The starting design is a 71-residue minibinder that lays two helices against a largely helical target, a prephenate dehydrogenase sequence from Echinimonadaceae that may represent a single domain of the enzyme. All structures and binding effects described here are computed rather than measured.

Target sequence: MTSTNQQQVIARLQEELKALYRKCVDADQKLSQFRTQGMGKFSALFGTDSPFDVQAKTFSDYLAEAAADLDKLTQLPEQPAQQWQDHLNQLLIKLQAIHQLLARFKAI

Starting binder sequence: SDLEEEIKQLKEKIAKLMKQEVEAEKELDKEKDKKKKKELIKKIEALADIIFQLVSQFFDALDKMEEEEQQ

Predicted complex (target, then binder):
Amino acid sequence: MTSTNQQQVIARLQEELKALYRKCVDADQKLSQFRTQGMGKFSALFGTDSPFDVQAKTFSDYLAEAAADLDKLTQLPEQPAQQWQDHLNQLLIKLQAIHQLLARFKAI
Amino acid sequence: SDLEEEIKQLKEKIAKLMKQEVEAEKELDKEKDKKKKKELIKKIEALADIIFQLVSQFFDALDKMEEEEQQ
Repeated sequence: MTSTNQQQVIARLQEELKALYRKCVDADQKLSQFRTQGMGKFSALFGTDSPFDVQAKTFSDYLAEAAADLDKLTQLPEQPAQQWQDHLNQLLIKLQAIHQLLARFKAI
Repeated sequence: SDLEEEIKQLKEKIAKLMKQEVEAEKELDKEKDKKKKKELIKKIEALADIIFQLVSQFFDALDKMEEEEQQ
């Protein structure tokens, strides 16, 4: 992928992370309130089957890893195209997982 | 759901097109003929544009999925 096309994809990912940031902050606030009330559904949200390396307790924990992955993409513009694209694929999987978790949490 | 299937198909298509784009870049590195190089550059640019559009559609589909679950 050309440097120009890589920058276009990076910009779209940055927009997505900004949108997810607001959603994750709001979800984490509700999660904190539910935890204070003793509601115990939350261990399943952050279980072992995630595509993330971090063991999360909050949505912001997952978002921080995704943001670090995006930073790696911005530092790899001259890497072999396969490495850059493999990192992109993994980041898309992680961002999808955050979206899916947010949807599941809001259904509670 | 139809939306979950769309997201799966978009993700699979993105991965497929990225593999094609990588192969075209490898061919460009080996090519010595200027006319063939120009053709490969155009192919790479077209693939990259499609990949960007699919990434945008992927996130739009994810947003729709969240909205439908809130209804």

On the binder's first helix, Lys11 hydrogen-bonds to target Gln96, while Ile14, Met18 and Val22 cover the target surface from Leu92 to Ala81. Binder Glu21 and Glu25 reach the backbone of target Met1. On the second helix, Phe52 rests on target Gln8 and Val9, Phe58 on Leu92 and Gln96, and Phe59 among Arg12, Leu13, Glu16, Leu92 and Leu95. Binder Asp60 forms a salt bridge with target Arg12, and Asp63 and Glu66 both pair with target Lys23.

Each variant is compared with the parent sequence, meaning the best design up to that point.

## Positions 18 and 22

Changing binder methionine 18 to glutamine and valine 22 to alanine leaves the ranking about level with the parent sequence. Met18 packs against target Gln85 and Leu88, whereas Gln18 leaves Leu88 and hydrogen-bonds to Gln85 and Asn89. Ala22 gives up the valine's contact with target Ala81 and only grazes Gln85, and the binder's hydrogen bonds to target Met1 disappear. Polar gains may offset lost packing, but the two effects cannot be separated here. Neither substitution is kept.

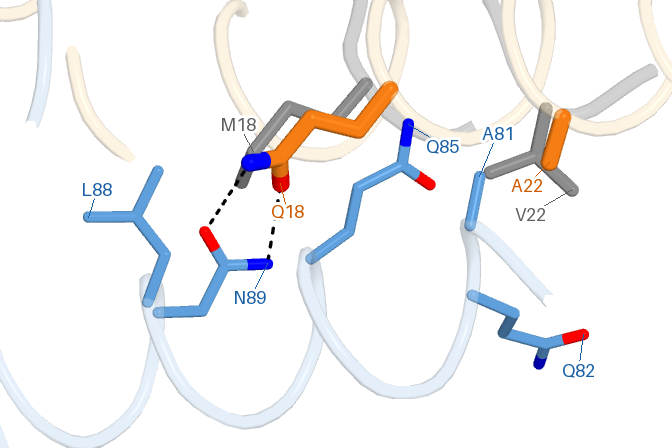
Methionine 18 to glutamine and valine 22 to alanine near target Ala81, Gln85, Leu88 and Asn89, with old side chains in gray, new ones in orange and target residues in blue. These views use one predicted model apiece and draw its polar contacts as dashes; the discussion ignores those that don't recur across predictions.

## Position 62

With binder leucine 62 changed to asparagine, the variant ranks about the same. The leucine lies against target Gln96 and His99. The asparagine retains only His99, while binder Ile7 takes up contact with Gln96. These polar neighbours apparently do not require a hydrophobic partner at position 62. The parent sequence stays as it is.

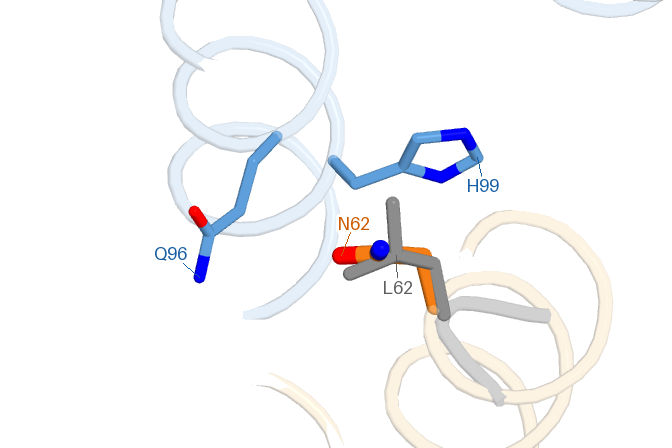
Leucine 62 to asparagine beside target Gln96 and His99.

## Position 11

The substitution of binder lysine 11 to tyrosine ranks worse and is discarded. Lys11 donates a hydrogen bond to target Gln96, but the variant has no reliable predicted pose from which to read new contacts. A rigid ring may fit poorly where a slender, flexible chain can reach the amide.

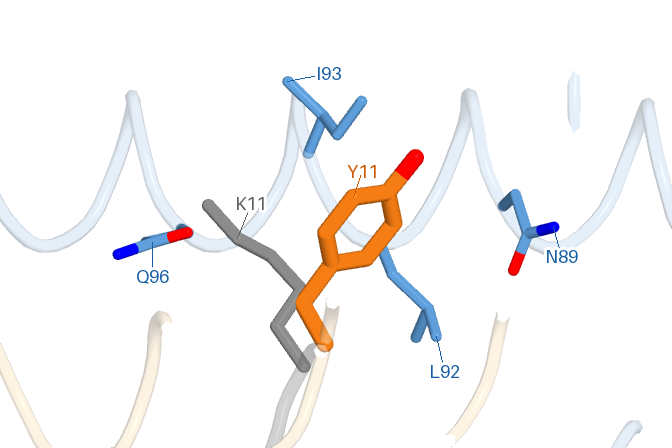
Lysine 11 to tyrosine near target Asn89, Leu92, Ile93 and Gln96.

## Position 58

Changing binder phenylalanine 58 to tryptophan gives a variant that ranks worse, so the phenylalanine stays. Its ring packs against target Leu92 and Gln96, and with tryptophan the binder can no longer be placed with confidence. The larger indole plausibly exceeds the space available between the helices.

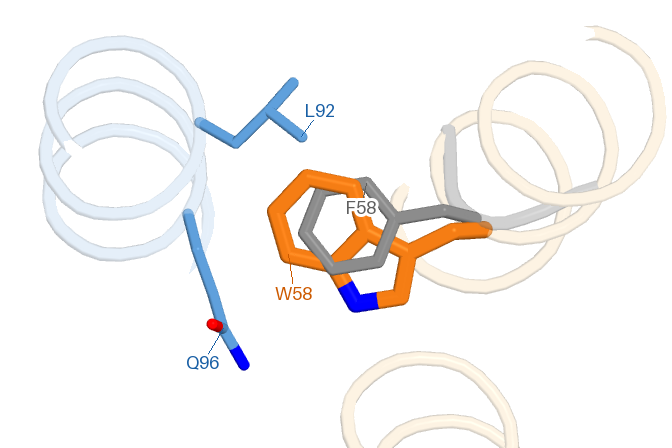
Phenylalanine 58 to tryptophan beside target Leu92 and Gln96.

## Position 69

Binder glutamate 69 to tryptophan makes no appreciable difference to the ranking. The glutamate touches target Ala103, and the tryptophan extends that contact to Ala107. This site lies at the edge of the interface, where extra bulk seems to be tolerated without being useful. The substitution is not carried forward.

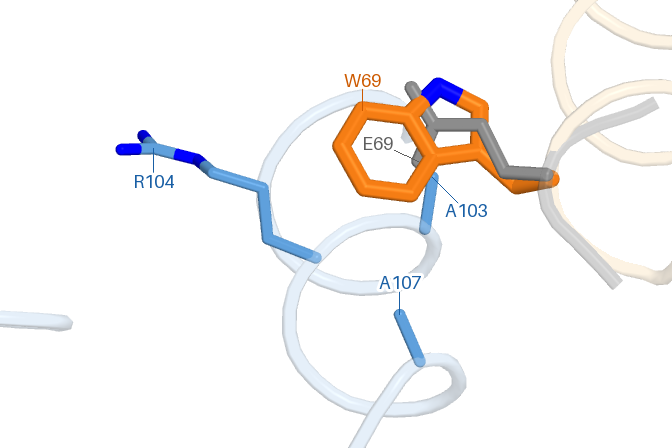
Glutamate 69 to tryptophan near target Ala103, Arg104 and Ala107.

## Position 58 again

When binder phenylalanine 58 is changed to methionine, the variant ranks worse and is set aside. No dependable pose replaces the one in which the ring covers target Leu92 and Gln96. Methionine is hydrophobic but flexible and lacks a flat face. Together with the tryptophan result, this suggests that the site selects for size and shape as well as nonpolar character.

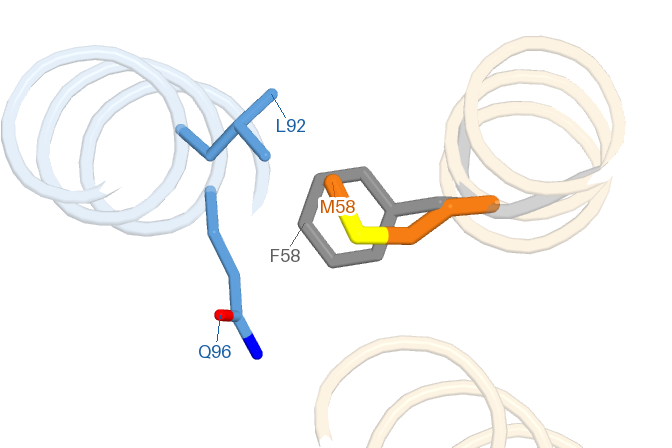
Phenylalanine 58 to methionine beside target Leu92 and Gln96.

## Positions 26 and 58

The combination of binder lysine 26 to proline and phenylalanine 58 to aspartate ranks worse, and both are dropped. Lys26 has no persistent target contact, Phe58 packs on target Leu92 and Gln96, and the variant's placement is uncertain. Proline could disrupt the first helix, while aspartate would put a charge against a leucine. Either might account for the result.

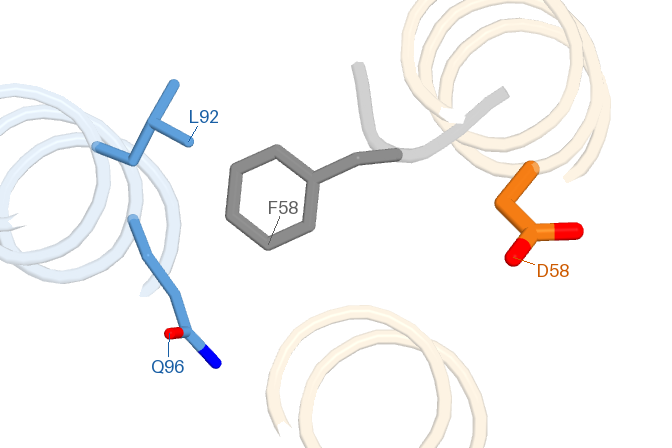
Phenylalanine 58 to aspartate beside target Leu92 and Gln96, with the variant overlaid on the parent sequence's pose.

## Positions 59 and 66

A variant carrying binder phenylalanine 59 to arginine and glutamate 66 to lysine ranks worse than the parent sequence, which is retained. Phe59 occupies a partly hydrophobic patch beside target Arg12, and Glu66 pairs with target Lys23. The variant yields no trustworthy pose. Each substitution would bring a positive charge near another, so repulsion is a reasonable inference, although neither can be singled out.

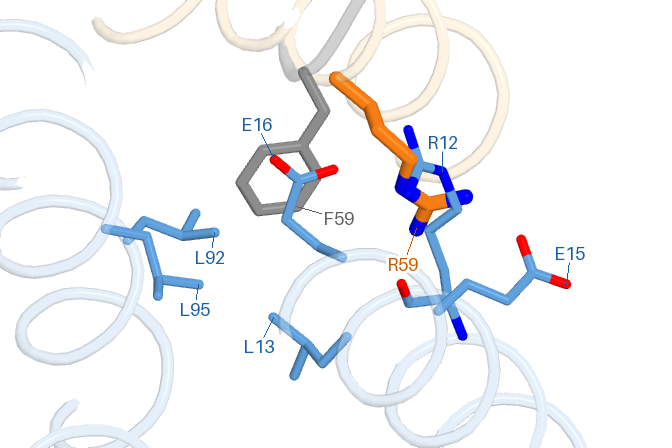
Phenylalanine 59 to arginine among target Arg12, Leu13, Glu16, Leu92 and Leu95, with the variant overlaid on the parent sequence's pose.

## Position 55

Shortening binder valine 55 to alanine makes the design rank worse, and the valine is kept. It only brushes target Arg12, yet the alanine variant has no well-defined pose. Direct contacts do not explain this. The valine may fill space that supports the neighbouring side chains.

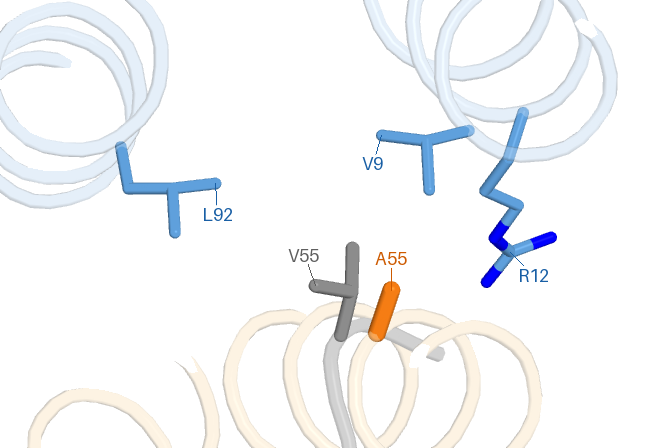
Valine 55 to alanine near target Val9, Arg12 and Leu92.

## Position 66

Binder glutamate 66 to aspartate ranks better, and this variant becomes the parent sequence. The shorter acid preserves the salt bridge with target Lys23 and adds a hydrogen bond to His99. Nearby, binder Asp63 switches its salt bridge from target Lys23 to Arg12, while the first helix loses some packing on target Met1 and Ala81. The benefit probably comes from placing the carboxylate where it can serve both Lys23 and His99.

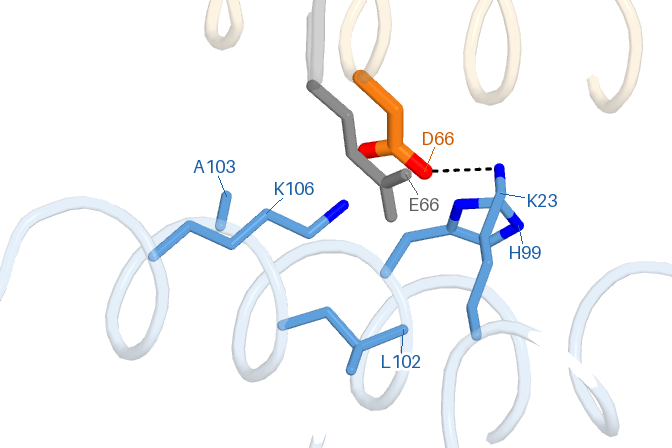
Glutamate 66 to aspartate among target Lys23, His99, Leu102, Ala103 and Lys106.

## Position 18

Made on its own, binder methionine 18 to glutamine ranks better and joins Asp66 in the parent sequence. The glutamine gives up packing on target Leu88, stays against Gln85 and hydrogen-bonds to Asn89. An amide seems better matched than methionine to this amide-rich surface. The earlier level result may reflect a cost from Ala22, but that variant also lacks Asp66, so the comparison is indirect.

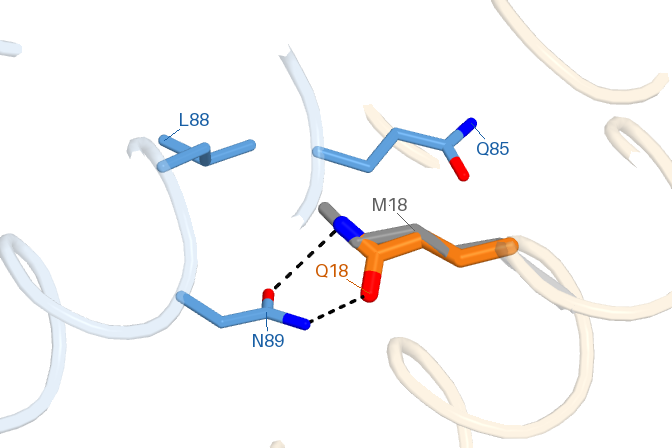
Methionine 18 to glutamine beside target Gln85, Leu88 and Asn89.

## Positions 25 and 62

Together, binder glutamate 25 to arginine and leucine 62 to asparagine rank better, and both are carried forward. Glu25 only skims target Ala81, and Arg25 remains loosely associated with Glu78, Gln79 and Ala81. Asn62 keeps the leucine's contacts with target Gln96 and His99 and adds a backbone hydrogen bond with His99. Binder Ile7 gains packing on target Gln96 as Phe58 loses it, and binder Met65 settles against target His99 and Gln100.

The hydrogen bond may help, as may a positive charge near target Glu78. Since Asn62 alone makes no difference in the starting design and Arg25 is not tested alone, neither can take the credit.

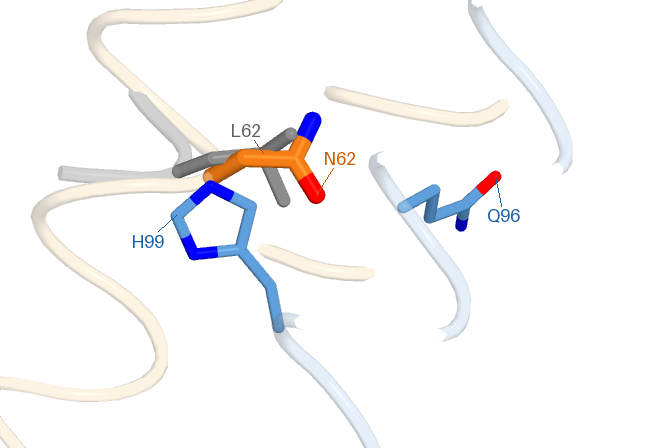
Leucine 62 to asparagine beside target Gln96 and His99.

## Position 59

The variant with binder phenylalanine 59 changed to leucine ranks far better and becomes the parent sequence. Leu59 retains the packing on target Arg12, Leu13 and Glu16 but no longer reaches Leu92 or Leu95, and binder Phe58 regains target Gln96. A smaller hydrophobic side chain may let the helix sit more comfortably, which would make quality of fit more important here than breadth of contact.

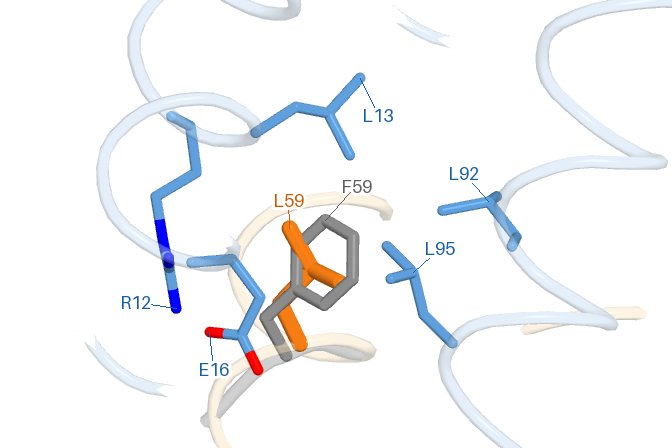
Phenylalanine 59 to leucine among target Arg12, Leu13, Glu16, Leu92 and Leu95.

## Position 59 again

Changing binder leucine 59 to arginine ranks far worse, so the leucine remains. Its packing on target Arg12, Leu13 and Glu16 gives way to an unresolved placement of the binder. Although Glu16 offers an opposite charge, a long cationic side chain probably fits badly beside Arg12 and the surrounding leucines. This variant shows that arginine at position 59 is unfavorable without any accompanying substitution.

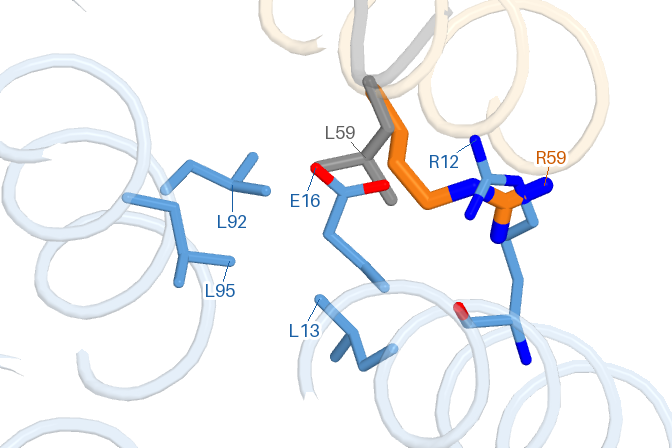
Leucine 59 to arginine among target Arg12, Leu13, Glu16, Leu92 and Leu95, with the variant overlaid on the parent sequence's pose.

## Position 21

The ranking is essentially unchanged by binder glutamate 21 to asparagine. In the parent sequence, Glu21 now hydrogen-bonds to target Gln85. The shorter asparagine hardly reaches it, while binder Arg25 gains packing on target Ala81. The hydrogen bond appears to be dispensable or readily compensated, and the substitution is not adopted.

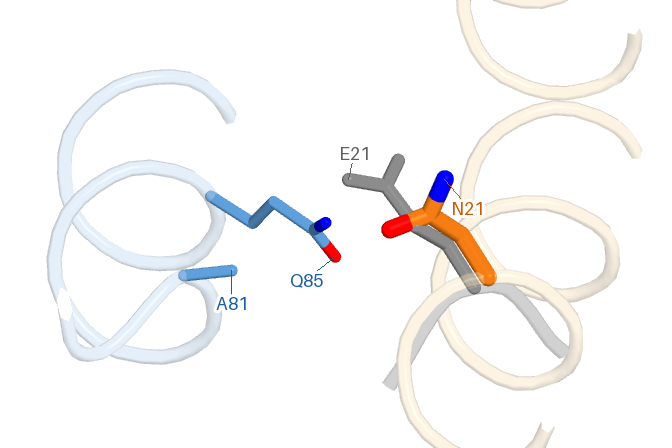
Glutamate 21 to asparagine near target Ala81 and Gln85.

## Positions 22 and 58

With binder valine 22 to glycine and phenylalanine 58 to glutamine, the design ranks far worse, and neither is kept. Gly22 loses the valine's packing on target Gln82. Gln58 makes only glancing contact with target Leu92 and leaves Gln96. New packing of binder Arg25 on target Ala81 and of Leu59 on Leu92 evidently does not compensate. Loss of the ring agrees with the other results at position 58, but glycine may also destabilize the first helix.

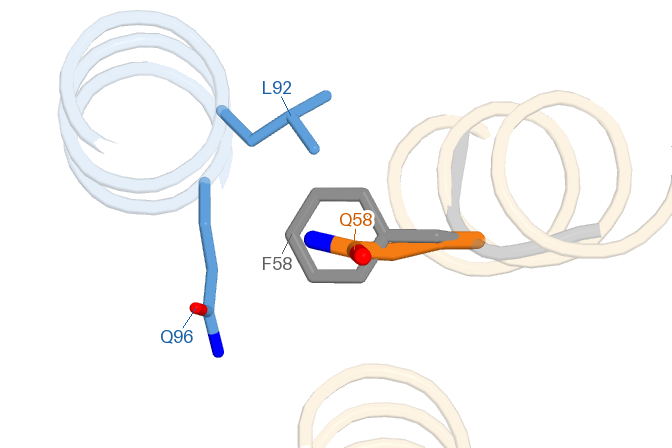
Phenylalanine 58 to glutamine beside target Leu92 and Gln96.

## Position 63

Lengthening binder aspartate 63 to glutamate produces a variant of similar rank, and the parent sequence stands. Both acids form a salt bridge with target Arg12 while lying close to the like charge of Glu16. The glutamate trades a hydrogen bond to His99 for packing on Glu16 and His99. The shared charge pattern may explain why length matters little.

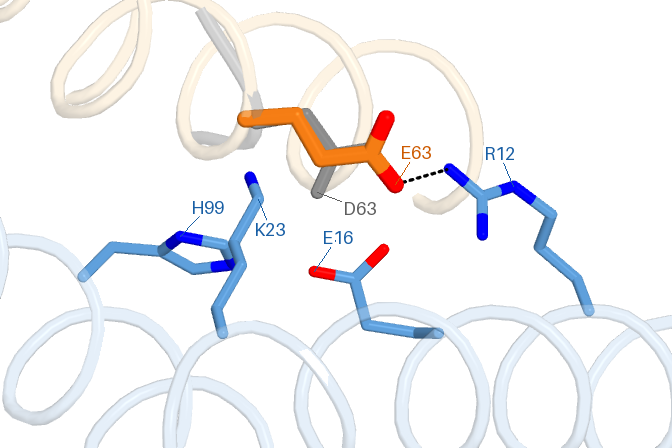
Aspartate 63 to glutamate among target Arg12, Glu16, Lys23 and His99.

## Position 52

Binder phenylalanine 52 to arginine ranks on a par with the parent sequence and is not retained. The arginine packs against target Gln8 and Val9, as the ring does, and adds a hydrogen bond to Gln8. This site is probably open enough for the aliphatic stem to replace the ring while the charged tip stays solvated.

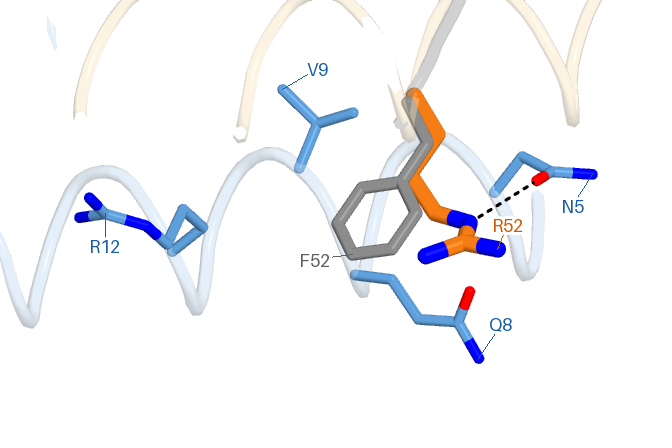
Phenylalanine 52 to arginine near target Asn5, Gln8, Val9 and Arg12.

## The final design and the target's preferences

The best design overall carries Gln18, Arg25, Leu59, Asn62 and Asp66. It ranks far better than the starting design, and its interface is predicted with confidence.

Final binder sequence: SDLEEEIKQLKEKIAKLQKQEVEARKELDKEKDKKKKKELIKKIEALADIIFQLVSQFLDANDKMDEEEQQ

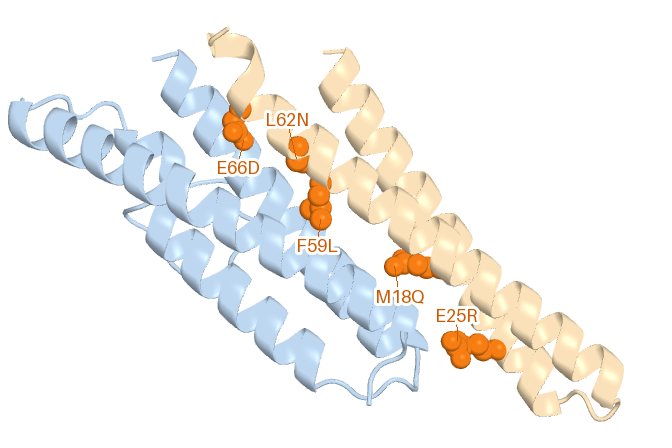
The final complex, with the target in pale blue, the binder in pale orange and side chains that differ from the start as orange spheres.

The predictions favor a closely fitted hydrophobic centre on the binder's second helix. This means phenylalanine at position 58 against target Leu92 and Gln96, leucine at 59 against Arg12, Leu13 and Glu16, and valine at 55, which packs on Leu92 in the final complex.

Around that centre, they favor polar residues matched to their partners. Binder Gln18 meets target Gln85 and Asn89, and Asp66 engages Lys23 and His99. Acids at binder positions 60 and 63 pair with target Arg12, and Glu67 with Lys23. Asn62 and Arg25 are supported only as a pair, while positions 21, 52, 63 and 69 tolerate the alternatives tested.

The predictions argue against replacing Phe58 with tryptophan or methionine, placing arginine at 59, trimming Val55 to alanine or putting tyrosine at 11. Polar residues at 58, lysine at 66, and glycine or proline in the first helix are also suspect, although the evidence against them comes only from combined substitutions.